# Fitting a nanobody to a charged helical surface

How does a binder grip a surface where greasy side chains lie among charges of both signs? Covering leucine and alanine releases ordered water, but covering lysine or glutamate strips away water that those groups need. This is the problem posed by a mostly helical site on a Mucilaginibacter protein annotated as a viral A-type inclusion protein.

The target sequence: MKKISIVLLTAFILSGCGDKRAEQKAILGDVLKIHEKVMSDDEQLTKNKMQLDTIIKENKLSKLDSAKLLSAKLVAADSLMDKWMHDFEPDQTKKSTEDAVVYMKAQKKQIMAIDSELNAAVKESNQYLIKVKSK

The starting nanobody: QVQLVESGGGLVQAGGSLRLSCAASGYTSSISVMGWFRQAPGKEREGVAAMPTSVDDALYADSVKGRFTISRDKGKNTVYLQMDSLKPEDTATYYCAALVRGSDDELELQWGQGTQVTVSS

The predicted pose of the binder on its target:
């Protein structure tokens, strides 16, 4: 499980730049909070994917087709998260304060979409796995 | 309810191409994943490709990777299967399928009627 290290940001203090730097840091805090939730959901998604893979490999259930479709959703969600983690740059001190705010707003939008996708994938696969096991 | 209608099947020579379409109608906002399955006579149905409605990523069976591409029309709930470099072993009835969320979050699998693909040597 990959984790994003929090880098201590040393912001300069200027009137307009100070306001934007404080905003950038606040948005970064939001991004990191959402990322922690995403990492927790990803752990459950991984467990669900392993169970779906077992069902598919055993080829024993009339509901095998649902498992194959769900697997695509789990793979897609995990791929989105992995790419985002690879590309995310929490240290924005090399950018102007305005550019840092723009970057962090875009990242927050992306991680919120990833969170939504993981939530749906986990919920749907949990429902399927509960149903399959109760038979 | 969700209805699925396939089209685009036919007869093609080995090495040729076909493009299948699957149009979804009804309560399409409840569709979670769309995909393609195929069944040759005397064989069990197998998954070919699948794509969640919310993302552009897709999963493929190993036997079709690099030859088949699933895609989606963003303005409609239509998925496509571009089939290139077709082989005689690709001969099958191809079915569109959708995994649909019910009102109680129960997932239901919906099927199209199928379209025949025949690849001659």
């Amino acid at each position: 499980m990959k984790k994003i290290s929090i880098v201590l940001l040393t912001a300069f203090i200027l009137s307009g730049c100070g306001d934007k730097r404080a905003e950038q840091k606040a948005i970064l805090g939001d991004v990191l909070k959402i990322h922690e939730k995403v990492m927790s959901d990803d752990e459950q998604l991984t467990k669900n994917k392993m169970q779906l893979d077992t069902i598919i490999k055993e080829n024993k259930l009339s509901k095998l087709d649902s498992a194959k479709l769900l697997s695509a959703k789990l793979v897609a969600a995990d791929s989105l998260m992995d790419k985002w983690m690879h590309d995310f740059e929490p240290d924005q001190t090399k950018k102007s304060t305005e550019d840092a705010v723009v970057y962090m707003k875009a990242q927050k939008k992306q991680i919120m979409a990833i969170d939504s996708e993981l939530n749906a994938a986990v919920k749907e696969s949990n429902q399927y796995l509960i149903k399959v096991k109760s038979k | 309810q969700v209805q699925l209608v396939e089209s685009g099947g036919g007869l093609v020579q080995a090495g040729g191409s076909l493009r299948l379409s699957c149009a979804a109608s009804g309560y399409t906002s409840s569709i979670s994943v769309m995909g393609w399955f195929r069944q040759a006579p005397g064989k069990e149905r197998e998954g070919v490709a699948a794509m969640p409605t919310s993302v552009d990523d897709a999963l493929y069976a190993d036997s079709v990777k690099g030859r088949f591409t699933i895609s989606r029309d963003k303005g409609k709930n239509t998925v496509y299967l571009q089939m290139d470099s077709l082989k005689p072993e690709d001969t099958a009835t191809y079915y569109c399928a959708a995994l649909v969320r019910g009102s109680d979050d129960e997932l239901e699998l919906q099927w199209g009627q199928g379209t025949q693909v025949t690849v001659s040597s």

Residues are numbered sequentially along each chain, not by an antibody scheme. Every structure and binding change here comes from a computational model, with nothing measured.

The nanobody starts with its framework and CDR3 against the target's Asp65 to Leu70, CDR2 reaching along to Ala76 and Leu80, and CDR1 and CDR3 meeting Glu124. Each mutant is built on the best design so far, the incumbent, and compared with it.

## 1. What does L99W do in CDR3?

L99W is predicted to diminish binding sharply. The nanobody's Leu99 rests against target Ser66, Leu69 and Leu70, and with tryptophan there the model cannot place the binder reliably. A rigid double ring is probably too large for a spot that leucine already fills. The starting design remains the incumbent.

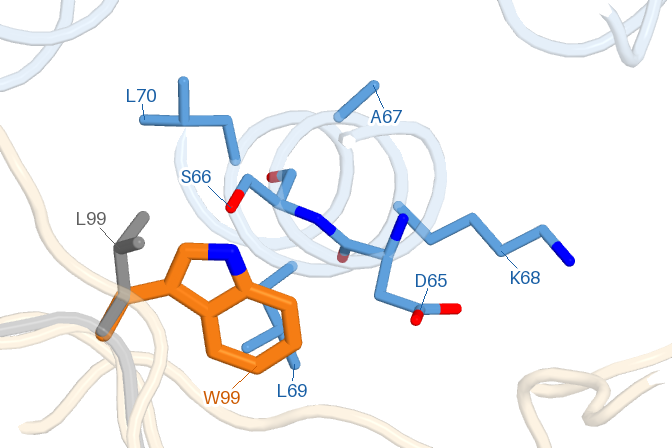
L99W laid onto the starting pose near target Ser66, Leu69 and Leu70, with the old side chain gray, the new one orange and target residues blue. These views use one predicted model apiece and draw its polar contacts as dashes; the discussion ignores those that don't recur across predictions.

## 2. What if D57V/R101F replaces two charges?

D57V/R101F is expected to enhance affinity, and it becomes the incumbent. In CDR2, Asp57 lies against target Ala76, a poor partner for a carboxylate. Valine keeps that contact and reaches target Leu80 too.

In CDR3, Arg101 forms a salt bridge with target Glu124 but sits near the like charge of Lys73. Phenylalanine gives up both the bridge and the repulsion, and leans on Glu124 instead. Elsewhere, binder Glu44 and Asp105 gain hydrogen bonds to target Asn59 and Gln127, while Asp105 loses its salt bridge to target Lys123. Either substitution could be behind the gain.

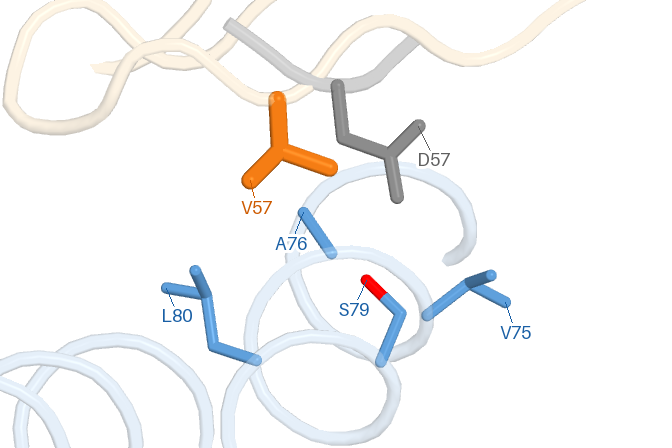
D57V beside target Val75, Ala76, Ser79 and Leu80.

## 3. How does L107W fare?

With L107W, predicted binding is essentially unchanged. In CDR3, Leu107 touches target Glu124 and hydrogen-bonds through its backbone to Gln127, whereas tryptophan lies against target Lys63, Tyr128 and Lys131. Binder Phe37 also loses touch with target Lys68, and binder Asp105 with Gln127. Gains and losses seem to cancel, so leucine stays.

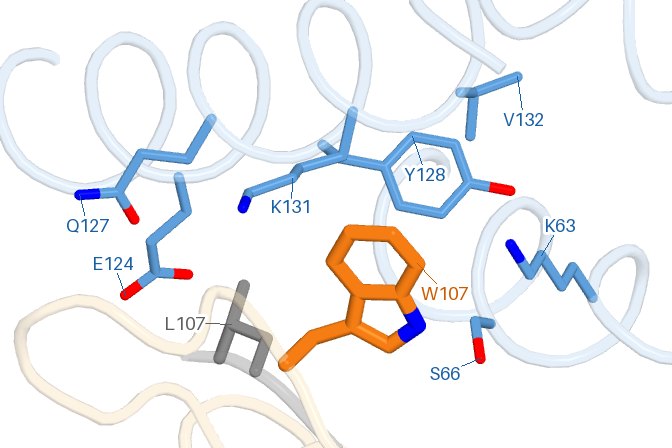
L107W among target Lys63, Glu124, Gln127, Tyr128 and Lys131.

## 4. What happens with S32I/L109F?

The predicted effect of S32I/L109F is strongly negative, and the pair is dropped. Ser32 in CDR1 hydrogen-bonds to target Lys73 and Glu124, and Leu109 in CDR3 touches target Asp65. The mutant has no dependable docked structure to inspect. Isoleucine lacks serine's hydroxyl, and phenylalanine may crowd the helix, but the two effects cannot be separated.

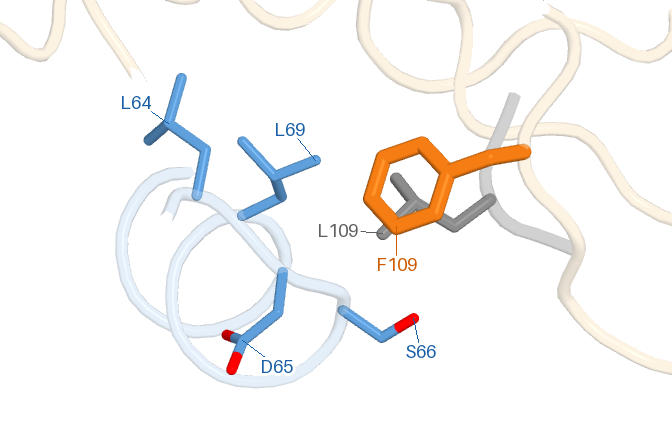
L109F next to target Leu64, Asp65, Ser66 and Leu69.

## 5. What comes of shortening a side chain with L109V?

L109V is predicted to boost binding greatly, making it the new incumbent. Leucine touches only target Asp65, yet the smaller valine meets Asp65, Ser66 and Leu69. A compact branched side chain plausibly lets CDR3 settle closer to the helix.

The neighbours adjust as well. Binder Leu107 reaches target Leu70, and binder Glu106 swaps a salt bridge with target Lys131 for one with Lys63. The hydrogen bonds from binder Glu44 and Asp105 disappear.

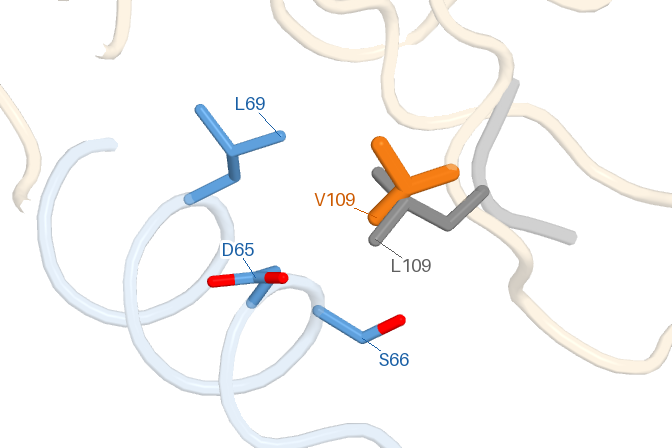
L109V against target Asp65, Ser66 and Leu69.

## 6. How do the charge changes in F101R/E106V play out?

F101R/E106V is inferior by the score and is not kept. Restoring the binder's Arg101 brings back both the salt bridge with target Glu124 and the repulsion from Lys73. Valine at 106 keeps glutamate's contact with target Lys131 but forfeits its salt bridges to Lys63 and Lys135. Both substitutions make CDR3 more positive near lysines, and this mutant alone cannot say which costs more.

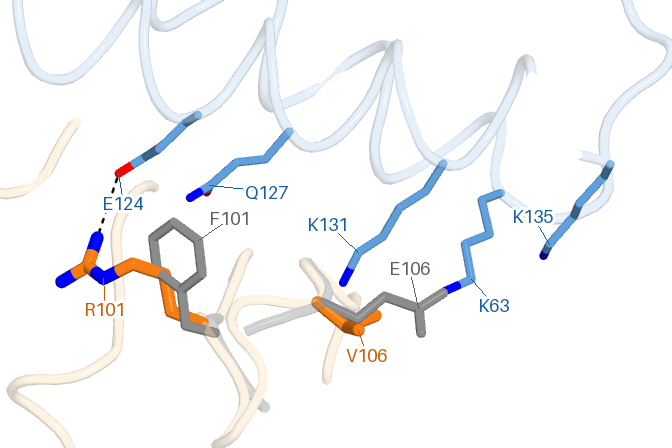
F101R/E106V with target Lys63, Glu124, Gln127, Lys131 and Lys135.

## 7. How does L99W behave alongside Val109?

L99W is again expected to reduce affinity severely. Binder Leu99 still sits on target Ser66, Leu69 and Leu70, and replacing it again leaves the binding mode uncertain. Trimming residue 109 apparently makes no room for the ring, and Leu99 is retained.

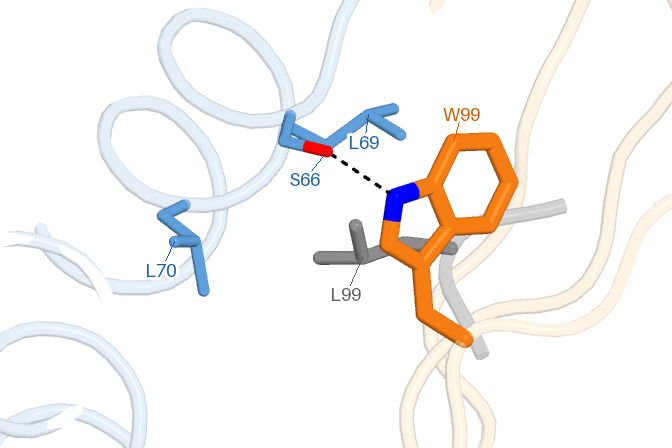
L99W by target Ser66, Leu69 and Leu70.

## 8. How does L107W behave alongside Val109?

This time L107W is superior by the score, and it takes over as the incumbent. Binder Leu107 touches target Leu70 and Glu124. Tryptophan lies against Glu124 and Tyr128 and hydrogen-bonds to Gln127 and the backbone of Glu124, while its own backbone bonds to target Ser66. Binder Glu108 gains a salt bridge to target Lys63, and binder Phe101 comes away from Glu124.

An indole offers both a broad face and a hydrogen-bond donor, which suits this partly polar patch. Only L109V distinguishes this mutant from mutant 3, so valine probably positions the loop to use the ring.

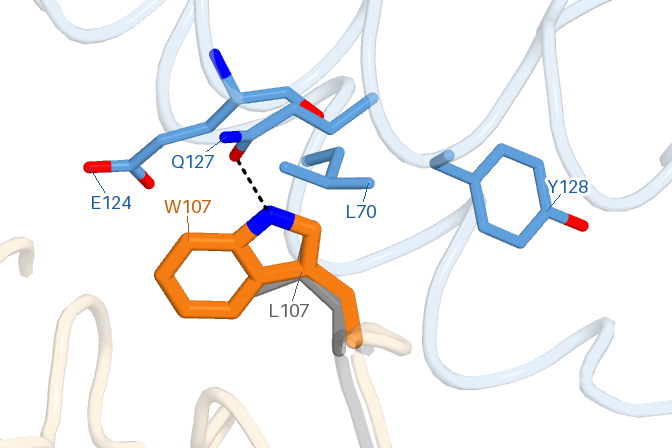
L107W near target Leu70, Glu124, Gln127 and Tyr128.

## 9. Does the branch point matter in L59I?

L59I leaves predicted binding about the same. Both isomers cover target Ala72, Val75 and Ala76 from CDR2, so this nonpolar patch seems to accept either shape. The incumbent keeps leucine.

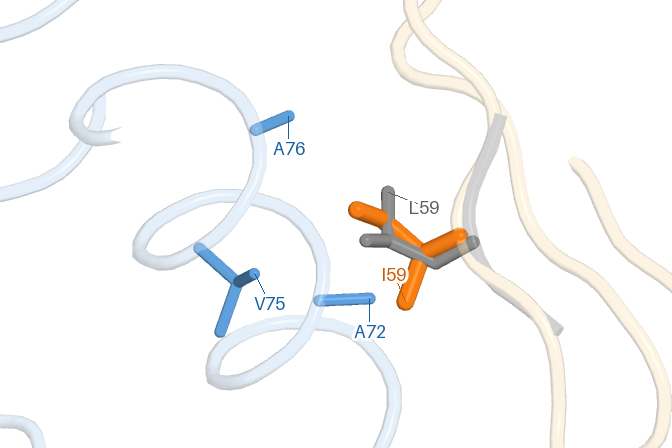
L59I over target Ala72, Val75 and Ala76.

## 10. What does swapping acid for amide in D105Q do?

The predicted effect of D105Q is neutral, and it is not adopted. In CDR3, Asp105 only grazes target Lys131, as does glutamine. Opposite charges that scarcely meet probably contribute little.

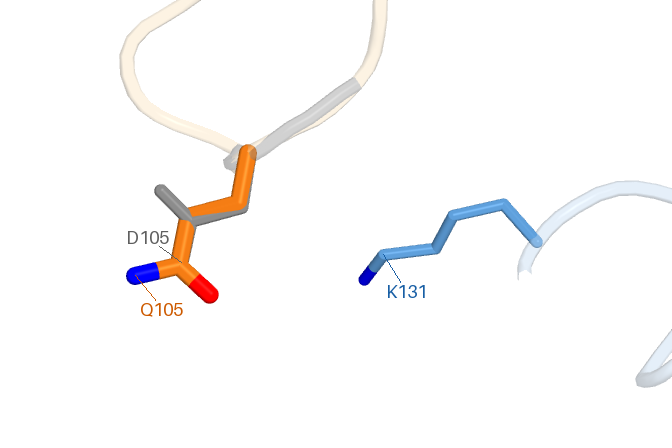
D105Q near target Lys131.

## 11. And D104Q, one residue earlier?

Predicted binding is about level with D104Q. Binder Asp104 brushes target Lys63 and Lys131, and glutamine brushes only Lys131. The salt bridge from binder Glu108 to Lys63 also goes, at no evident cost. Aspartate stays.

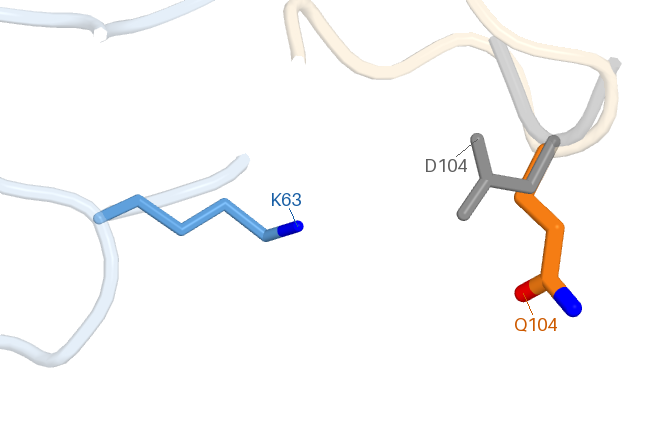
D104Q near target Lys63.

## 12. What does E106V do by itself?

E106V is neither superior nor inferior by the score, so the incumbent stands. Binder Glu106 loses its salt bridges to target Lys63 and Lys135, while valine lies against Lys63 and Lys131. Contact with the lysines' hydrocarbon stems may compensate, or the bridges may be worth little in water. This points to Arg101 as the liability in mutant 6, though only tentatively, because that mutant lacks Trp107.

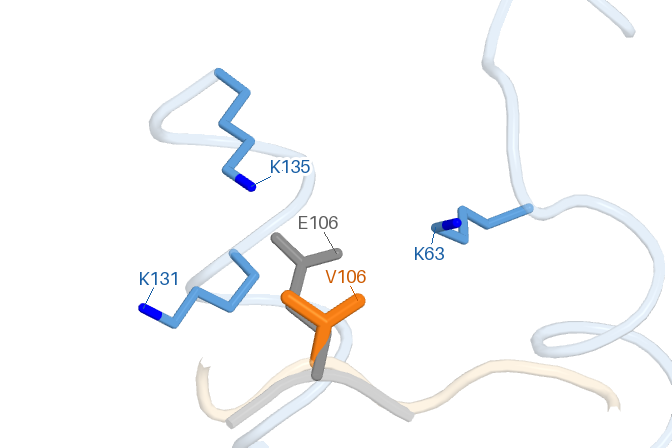
E106V among target Lys63, Lys131 and Lys135.

## 13. How does D104Y change the picture?

D104Y is predicted to diminish binding and is set aside. Binder Asp104 has only glancing contact with target Lys63 and Lys131, and tyrosine gains a backbone hydrogen bond to Lys131, so the contacts do not explain the loss. Since glutamine is tolerated, the ring is a likelier cause than the missing charge.

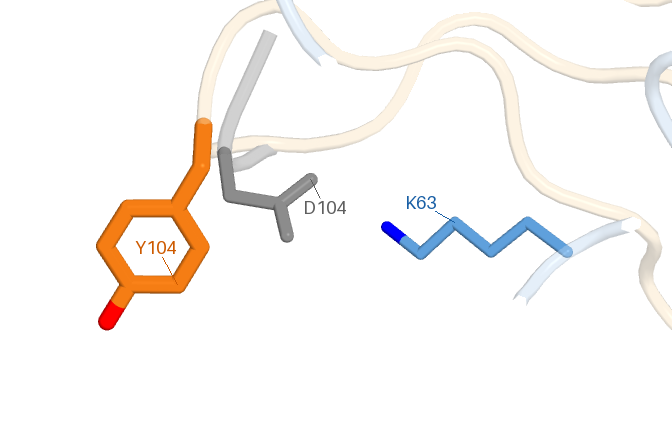
D104Y near target Lys63.

## 14. Does the ring matter in F101I?

With F101I, predicted binding is effectively unchanged. The incumbent's Phe101 only skims target Gln127, and isoleucine does likewise. Nearby, binder Asp104 gains a backbone hydrogen bond to target Lys131, and binder Glu106 shifts its packing from Lys131 to Lys63. Phenylalanine is kept, though its ring appears dispensable.

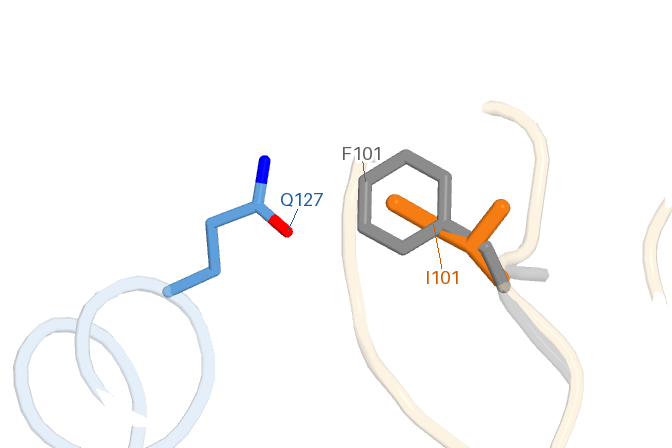
F101I beside target Gln127.

## 15. What happens when V109A trims the side chain further?

V109A is expected to reduce affinity, so valine stays. Alanine still touches target Asp65 and makes a backbone hydrogen bond to Ser66, but it no longer fits against Ser66 and Leu69 as valine does. Binder Phe37 also loses contact with Asp65. A lone methyl group probably leaves the space underfilled.

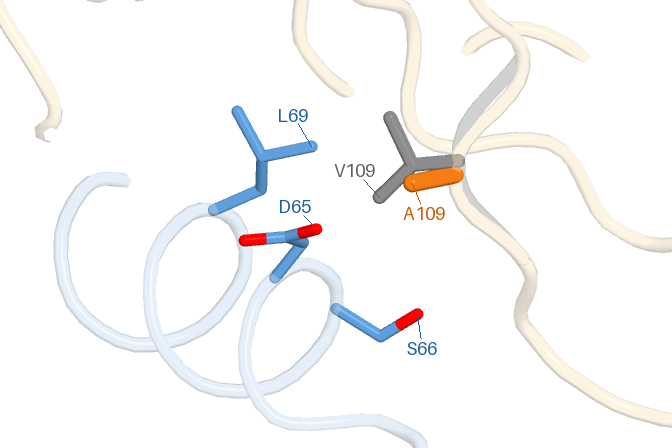
V109A against target Asp65, Ser66 and Leu69.

## 16. What does a hydroxyl do in D105S?

D105S has no appreciable predicted effect and is not carried forward. Serine, like the binder's aspartate, makes only marginal contact with target Lys131, another sign that this charge is optional.

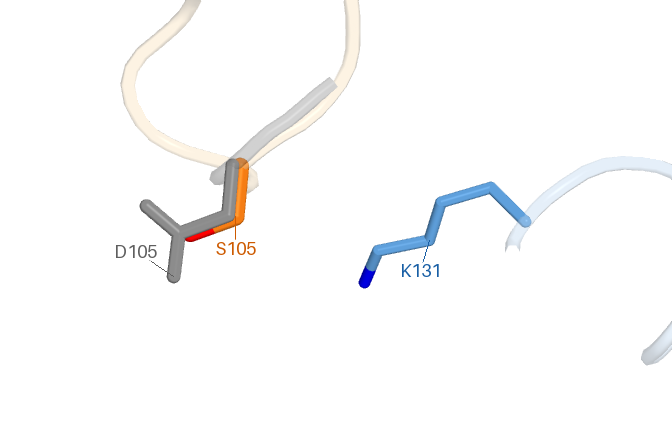
D105S near target Lys131.

## 17. What about a longer acid, D105E?

D105E ties with the incumbent by the score, and Asp105 remains. Even with an extra methylene, the binder's side chain stays at the fringe of target Lys131 and forms no salt bridge.

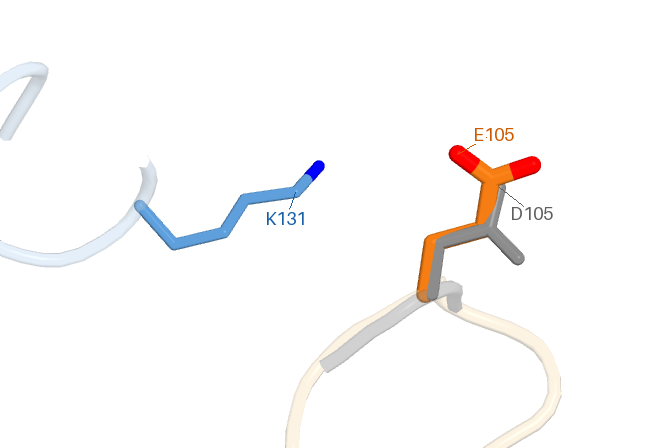
D105E near target Lys131.

## 18. What does the added carbon of V109I do?

Predicted binding is reduced by V109I, and the incumbent holds. Isoleucine meets the same target residues as valine, Asp65, Ser66 and Leu69, so the contacts alone do not account for the drop. With alanine and leucine also scoring below valine, a tight preference for size is the likely reason.

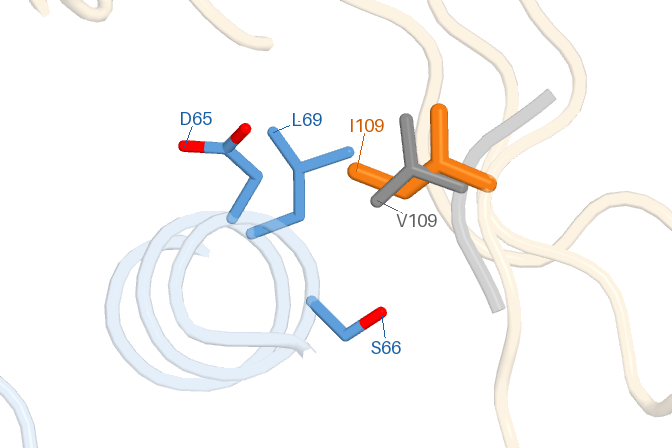
V109I against target Asp65, Ser66 and Leu69.

## What does this target want from a binder?

The best design is mutant 8, which carries D57V/R101F/L107W/L109V. It has a confidently modelled interface and is predicted to bind far better than the starting nanobody.

Its sequence: QVQLVESGGGLVQAGGSLRLSCAASGYTSSISVMGWFRQAPGKEREGVAAMPTSVDVALYADSVKGRFTISRDKGKNTVYLQMDSLKPEDTATYYCAALVFGSDDEWEVQWGQGTQVTVSS

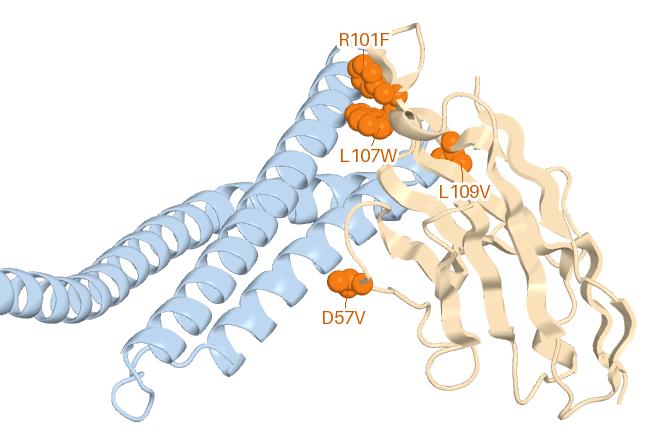
The final complex, with the target pale blue, the nanobody pale orange and side chains that differ from the start as orange spheres.

The predictions favor closely fitted aliphatic side chains around the target's Ser66, Leu69 and Leu70: leucine at binder position 99 and valine at 109. With that valine in place, they favor tryptophan at 107, where it can both pack and hydrogen-bond around target Glu124, Gln127 and Tyr128.

Along the target's nonpolar stretch from Ala72 to Leu80, leucine or isoleucine serves at binder position 59. Valine at 57 and a nonpolar residue at 101 are favored as a pair, without separate proof for either. Binder Ser32 and Ser54 supply hydrogen bonds, Arg45 a salt bridge, and Val33, Phe37, Pro52, Val55 and Trp111 further packing, though none is tested alone. The acids at 104 to 106 look individually replaceable.

The predictions argue against tryptophan at 99, tyrosine at 104, alanine, leucine or isoleucine at 109, the S32I/L109F pair and, less firmly, arginine at 101 near target Lys73. For all the charge on this surface, they reward a close fit against its helices more clearly than any single salt bridge.